# Side-chain choices in a nitroreductase minibinder

The nitroreductase surface covered by this 65-residue minibinder combined two kinds of chemistry. Methionine, proline, valine and alanine offered nonpolar resting places, while arginines and a lysine offered partners for acidic side chains. The binder met them with its third helix, its C-terminal tail and a loop earlier in the chain.

Target sequence: MSSVKTAQTSHKVLDLIKERWSPRSYSAQPVTEEEVLTILEGASWAPSANNSQPWRYVYALAGTPGFDKLYSALMPGNQPWAKNAAALVLSIGIRELPDLEQKNHYYAHDTGMSNAFLLLQADSMGINGHVMAGFHKQQIAESLELLPTEEPLVIIALGRRDEAEKLEEPYKSRELAPRTRKPLSEFTKLA

Starting binder sequence: MDGLTEEEREAILAEMEKQGMEEFVDVAPKVVAKVVAEGYDTSTPEFMEKFFKALDLAVGEIYTD

Co-folded model of the target and the binder:
Amino acid sequence: MSSVKTAQTSHKVLDLIKERWSPRSYSAQPVTEEEVLTILEGASWAPSANNSQPWRYVYALAGTPGFDKLYSALMPGNQPWAKNAAALVLSIGIRELPDLEQKNHYYAHDTGMSNAFLLLQADSMGINGHVMAGFHKQQIAESLELLPTEEPLVIIALGRRDEAEKLEEPYKSRELAPRTRKPLSEFTKLA
Amino acid sequence: MDGLTEEEREAILAEMEKQGMEEFVDVAPKVVAKVVAEGYDTSTPEFMEKFFKALDLAVGEIYTD
Repeated sequence: MSSVKTAQTSHKVLDLIKERWSPRSYSAQPVTEEEVLTILEGASWAPSANNSQPWRYVYALAGTPGFDKLYSALMPGNQPWAKNAAALVLSIGIRELPDLEQKNHYYAHDTGMSNAFLLLQADSMGINGHVMAGFHKQQIAESLELLPTEEPLVIIALGRRDEAEKLEEPYKSRELAPRTRKPLSEFTKLA
Repeated sequence: MDGLTEEEREAILAEMEKQGMEEFVDVAPKVVAKVVAEGYDTSTPEFMEKFFKALDLAVGEIYTD
């Protein structure tokens, strides 16, 4: 599991957190609907303000009309590699509290926590996730007939990692590059 | 966006909105810098073409790990 992508840490960070990263090269090995549902159930155990659980997930397996629907909304910078994903998942945030029609001020924050759980759950099963912002939100909202309160946030590609050598540039170079994080002193401060 | 006139900046932002990419405005300064570094004159239509090709790739790299 060690690679150029493995996080180098000074503190004891969980191995799962150190090892997960976002590949673009996927093998042809499929992901089953049961595996996707397991991943999404893992995502559902994220915390949320007042247990509002403002996340919704629309998922599609490769080779289905639903996959084509999500894929067609991706911008051209994501299509050349994401076409080989085993599944695509649309992550949606619900803007309003269900009983009050008032803004949920935490909807995007809480959905982001659920998405992080999604990525870790998938990686624990040998399935890698890659979050994408580059897609046409209005197109996807119309295509899926989303309600006004349902905001598309990201699309997540799921697949089993394959060799970087299968990718065209610039994706191949990105796949082989190390990753970095800011040192603790840049983003932490003792109160 | 360093190196752009106000007119050039507004032209980029207007075209981004027209293409439905206005939410990626935070990516634009890096893309401008890249295309300028490649030697393109910011006042030309060729700059705009190169900018949007590079922007499309950069949007695909917003989440990289």

All structures and binding effects described here came from computation, not experiment. Each step made one mutation in the parent, the best design up to that point.

## 1. Tyrosine in place of Leu57

Tyrosine in place of the binder's Leu57 left predicted binding about the same, so the parent was kept. Leucine, in the third helix, lay against target Pro170. The larger ring kept that contact and also reached target Tyr171, but the added contact brought no net benefit.

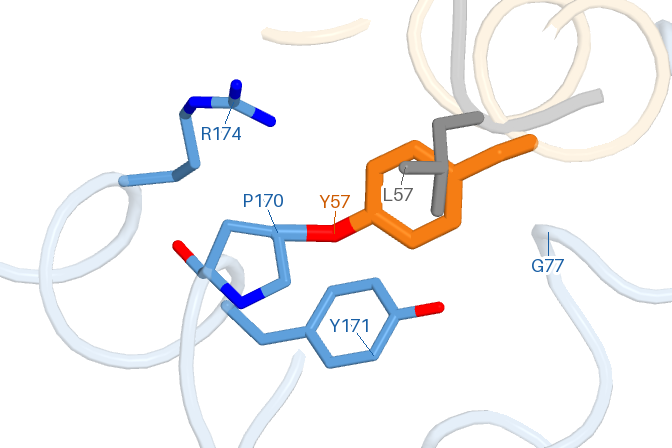
Tyrosine (orange) in place of Leu57 (gray), with target Gly77, Pro170, Tyr171 and Arg174 in blue. Only one of the repeated predictions is pictured each time, with dashes for its possible hydrogen bonds; the text goes by what most predictions agree on, which may be fewer bonds.

## 2. Lysine in place of Glu61

Lysine in place of Glu61, on the same helix, gave a predicted loss and was dropped. Glutamate had rested against target Arg174 and formed a salt bridge with it. The variant could not be placed reliably on the target, but reversing the charge plausibly turned attraction into repulsion.

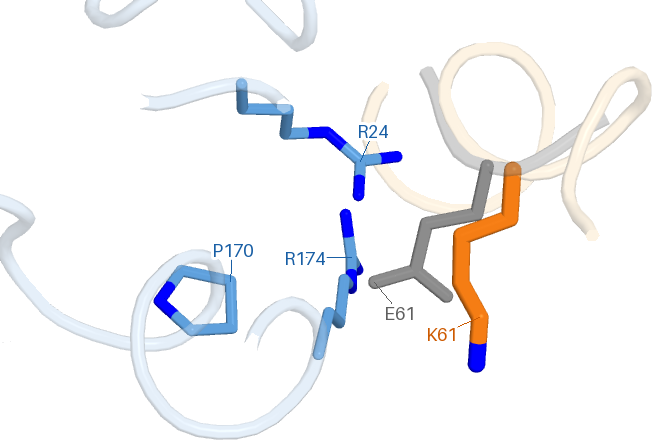
Lysine in place of Glu61, with target Arg24, Pro170 and Arg174.

## 3. Glutamine in place of Gly20

Glutamine in place of the binder's Gly20 produced a predicted loss, and the parent stood. This loop glycine only grazed target Met75, and the variant's binding position was uncertain, so contacts offered no explanation. The loop may have needed a backbone shape that glycine adopts more easily.

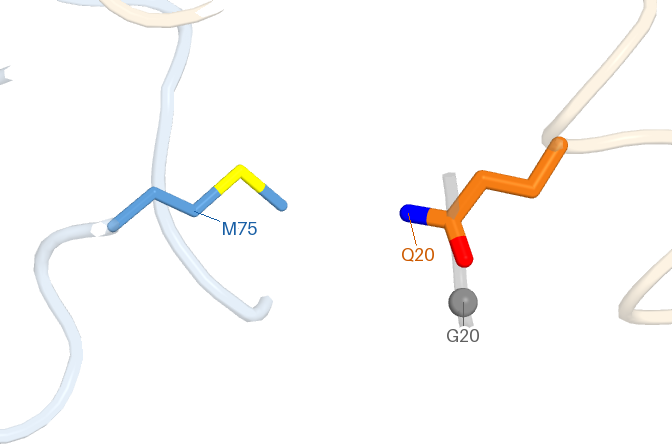
Glutamine in place of Gly20, overlaid on the parent's pose, with target Met75.

## 4. Serine in place of Thr64

With serine in place of Thr64, the binder showed a predicted gain and became the new parent. This tail threonine had brushed target Ser22, Arg24 and His130, and serine stayed lightly in touch with the latter two.

Nearby, binder Asp65 gained a salt bridge to target Arg20 and side-chain hydrogen bonds with target Ser22, while binder Tyr63 and Asp65 lost some backbone hydrogen bonds. Removing threonine's methyl branch may have let the tail settle more comfortably.

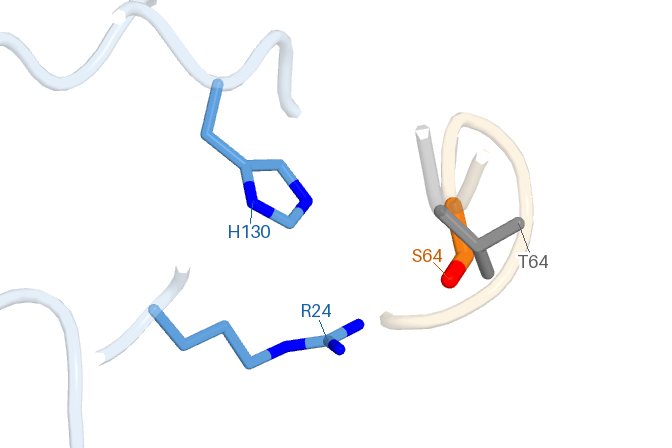
Serine in place of Thr64, with target Arg24 and His130.

## 5. Phenylalanine in place of Ile62

Phenylalanine in place of Ile62, in the binder's third helix, led to a predicted loss and was set aside. Both side chains lay against target Ala133, and no contact disappeared to explain the result. The rigid ring perhaps fitted this spot less well than isoleucine.

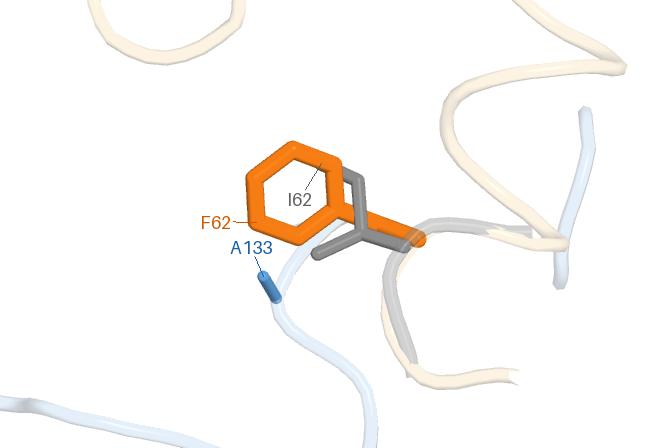
Phenylalanine in place of Ile62, with target Ala133.

## 6. Tyrosine in place of Met21

Tyrosine in place of the binder's Met21 brought a predicted gain and was carried forward alongside Ser64. Both loop residues leaned on target Met75, so the partner had not changed. Aromatic rings often pair well with methionine, but the contacts did not reveal which feature of tyrosine helped.

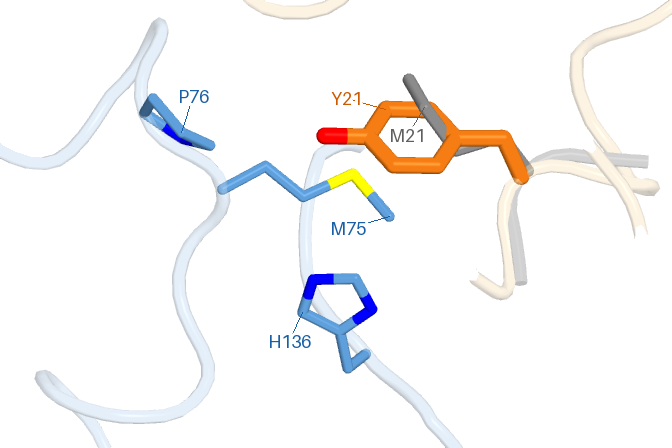
Tyrosine in place of Met21, with target Met75, Pro76 and His136.

## 7. Valine in place of Tyr21

Valine in place of the binder's Tyr21 caused a large predicted loss, so tyrosine stayed. Valine still touched target Met75, but binder Leu57 lost contact with target Pro170, as did binder Tyr63 with target Met132. Although other contacts formed, the short, branched side chain may have seated the binder less favorably.

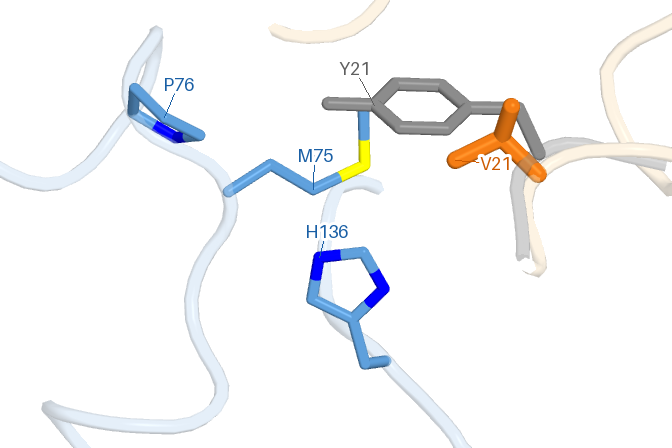
Valine in place of Tyr21, with target Met75, Pro76 and His136.

## 8. Alanine in place of Gly60

Alanine in place of the binder's Gly60 yielded a predicted gain and joined the parent. The backbone hydrogen bond to target Arg24 survived, and the new methyl group met target Gly77. Alanine also favors helices more than glycine does, so it may have steadied the third helix while filling a small space. In the tail, binder Asp65 exchanged salt bridges with target Arg20 and Arg179 for one with Arg174.

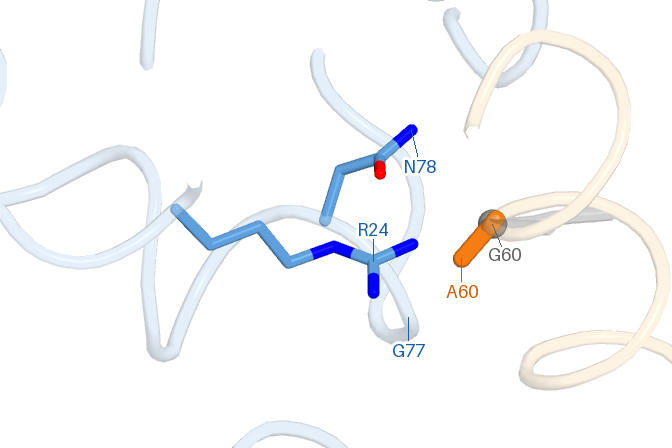
Alanine in place of Gly60, with target Arg24, Gly77 and Asn78.

## 9. Aspartate in place of Ser64

Aspartate in place of the binder's Ser64 made no appreciable predicted difference and was not retained. Where serine had made only glancing contacts, aspartate formed salt bridges with target Arg24 and Arg174. However, binder Glu61 lost its bridge to the former and Asp65 its bridge to the latter, suggesting that neighboring acids competed for the same partners.

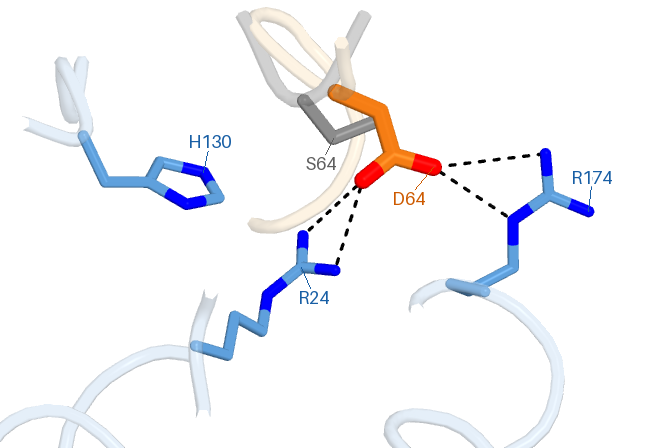
Aspartate in place of Ser64, with target Arg24, His130 and Arg174.

## 10. Aspartate in place of Glu23

With aspartate in place of the binder's Glu23, predicted binding held level and the parent remained. The shorter loop side chain no longer lay along target Lys137 but preserved the salt bridge. Charge apparently mattered more here than length.

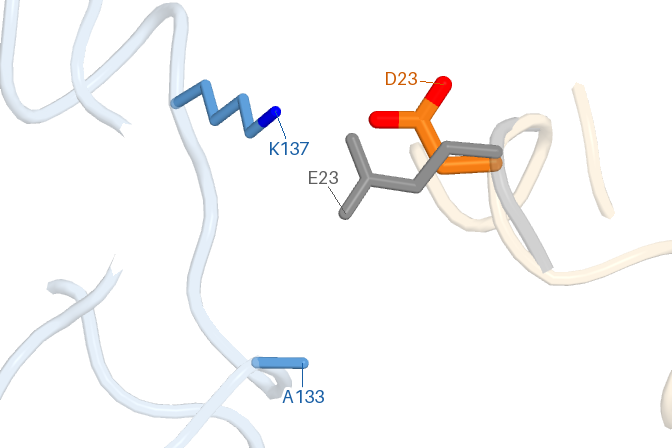
Aspartate in place of Glu23, with target Ala133 and Lys137.

## 11. Phenylalanine in place of Tyr21

Phenylalanine in place of the binder's Tyr21 resulted in a large predicted loss and was discarded. Both rings rested on target Met75, so an aromatic contact alone seemed insufficient. The comparison pointed to tyrosine's hydroxyl, the only chemical difference, although no hydrogen bond from it to the target appeared to explain its value.

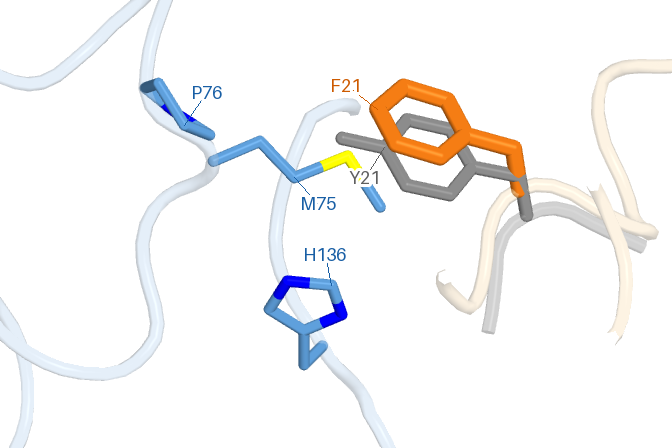
Phenylalanine in place of Tyr21, with target Met75, Pro76 and His136.

## 12. Arginine in place of Asp65

Arginine in place of Asp65, at the binder's C-terminus, was neutral in the prediction, and aspartate stayed. The salt bridge to target Arg174 vanished, while the backbone hydrogen bond to target Arg181 persisted. A mobile chain end may tolerate a charge reversal by turning the side chain away.

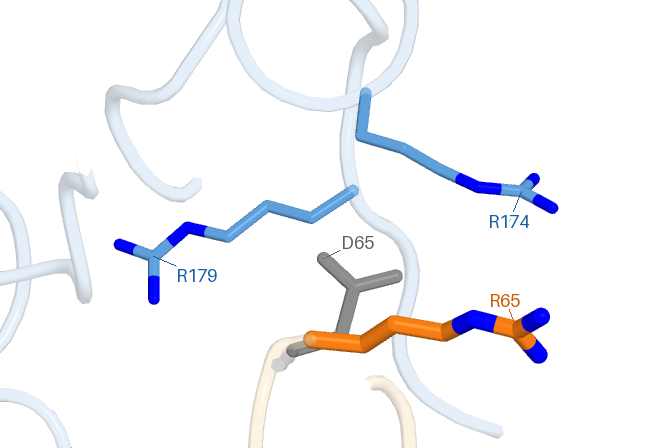
Arginine in place of Asp65, with target Arg174 and Arg179.

## 13. Glutamine in place of Asp65

Glutamine in place of the binder's Asp65 gave neither a predicted gain nor a loss, leaving the parent unchanged. It gave up the bridge to target Arg174, lay against target Arg179 and hydrogen-bonded to the backbone of target Thr180. The binder's backbone again held target Arg181, an interaction that seemed indifferent to the side chain.

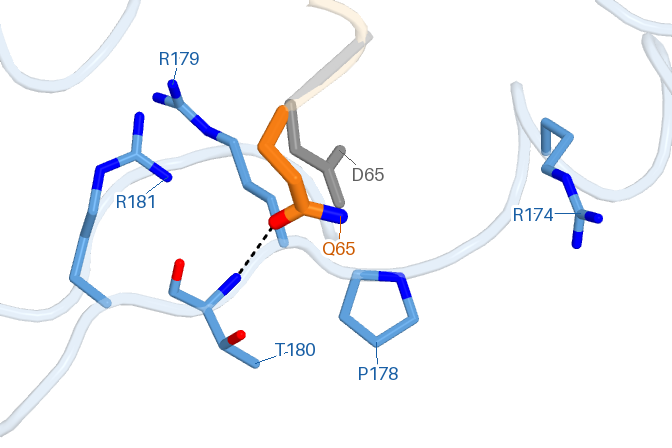
Glutamine in place of Asp65, with target Arg174, Arg179, Thr180 and Arg181.

## 14. Glutamine in place of Ser64

Glutamine in place of the binder's Ser64 scarcely moved the prediction, so serine remained. The longer side chain turned light contacts into a hydrogen bond with target Arg24 and close packing with target Arg174. As in step 9, binder Glu61 and Asp65 lost their respective bridges to these arginines, probably offsetting the benefit.

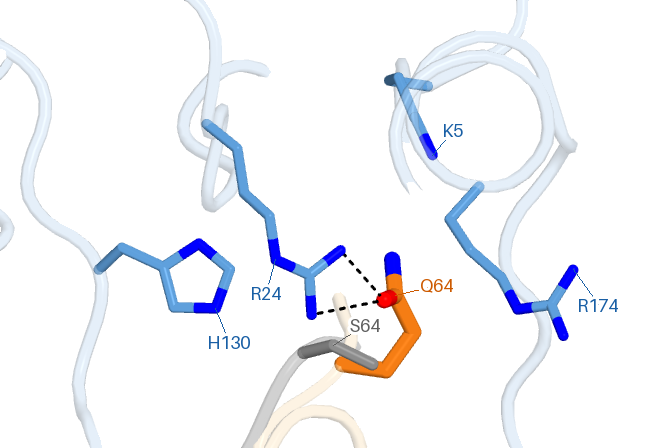
Glutamine in place of Ser64, with target Lys5, Arg24, His130 and Arg174.

## 15. Glutamate in place of Tyr63

Glutamate in place of Tyr63, in the binder's tail, incurred a large predicted loss and was rejected. Tyrosine had covered target Val131 and Ala133. Glutamate touched target Met132 and Ala133, and hydrogen-bonded to target Asn78 and the backbone of Ala133 and Gly134. Binder Ile62 meanwhile lost its contact with Ala133. The new hydrogen bonds probably could not repay the cost of removing the ring and placing a charge against a nonpolar patch.

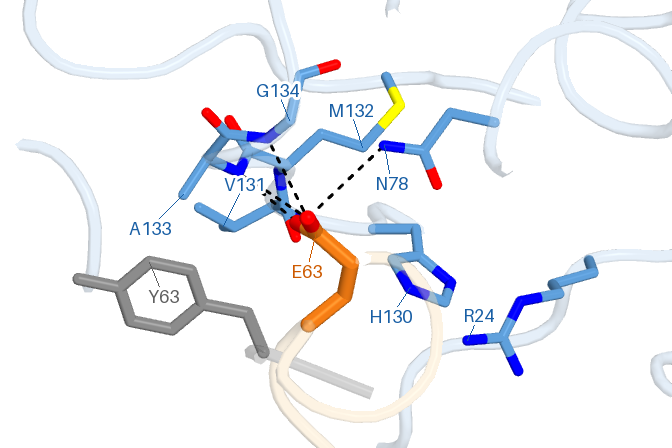
Glutamate in place of Tyr63, with target Asn78, Val131, Met132, Ala133 and Gly134.

## The resulting design

The best design overall was the parent established in step 8. It carried Tyr21, Ala60 and Ser64, which together gave a large predicted gain over the start.

Final binder sequence: MDGLTEEEREAILAEMEKQGYEEFVDVAPKVVAKVVAEGYDTSTPEFMEKFFKALDLAVAEIYSD

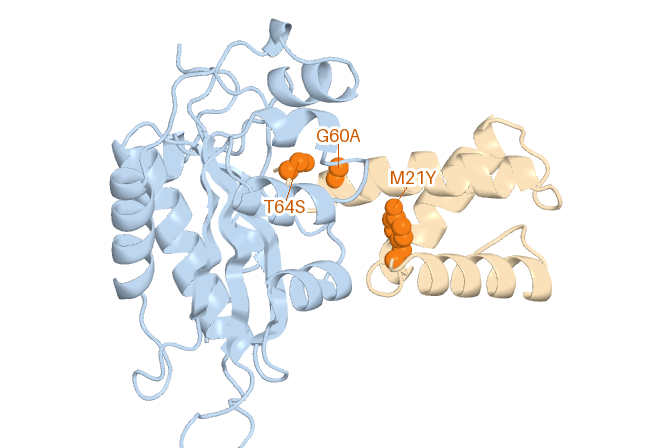
The final complex, with the target in pale blue, the binder in pale orange and the side chains that differ from the start as orange spheres.

## What this target wanted from a binder

On the nonpolar surface, the predictions favored binder Tyr21 against target Met75, binder Ile62 against target Ala133, and binder Tyr63 over target Val131 and Ala133. They also favored small residues at binder positions 20 (glycine), 60 (alanine) and 64 (serine over threonine, although aspartate and glutamine matched it). Binder Phe24 and Asp56 contributed contacts but were never varied.

Among the charged contacts, the predictions favored binder Glu61 facing target Arg24 and Arg174, and accepted either acid at binder position 23 beside target Lys137. Binder positions 57 and 65 tolerated the alternatives tried.

The changes to avoid were, above all, valine or phenylalanine at binder position 21 and glutamate at 63, followed by glutamine at 20, lysine at 61 and phenylalanine at 62. Extra polar contacts from position 64 offered no predicted advantage when they displaced those of its neighbors.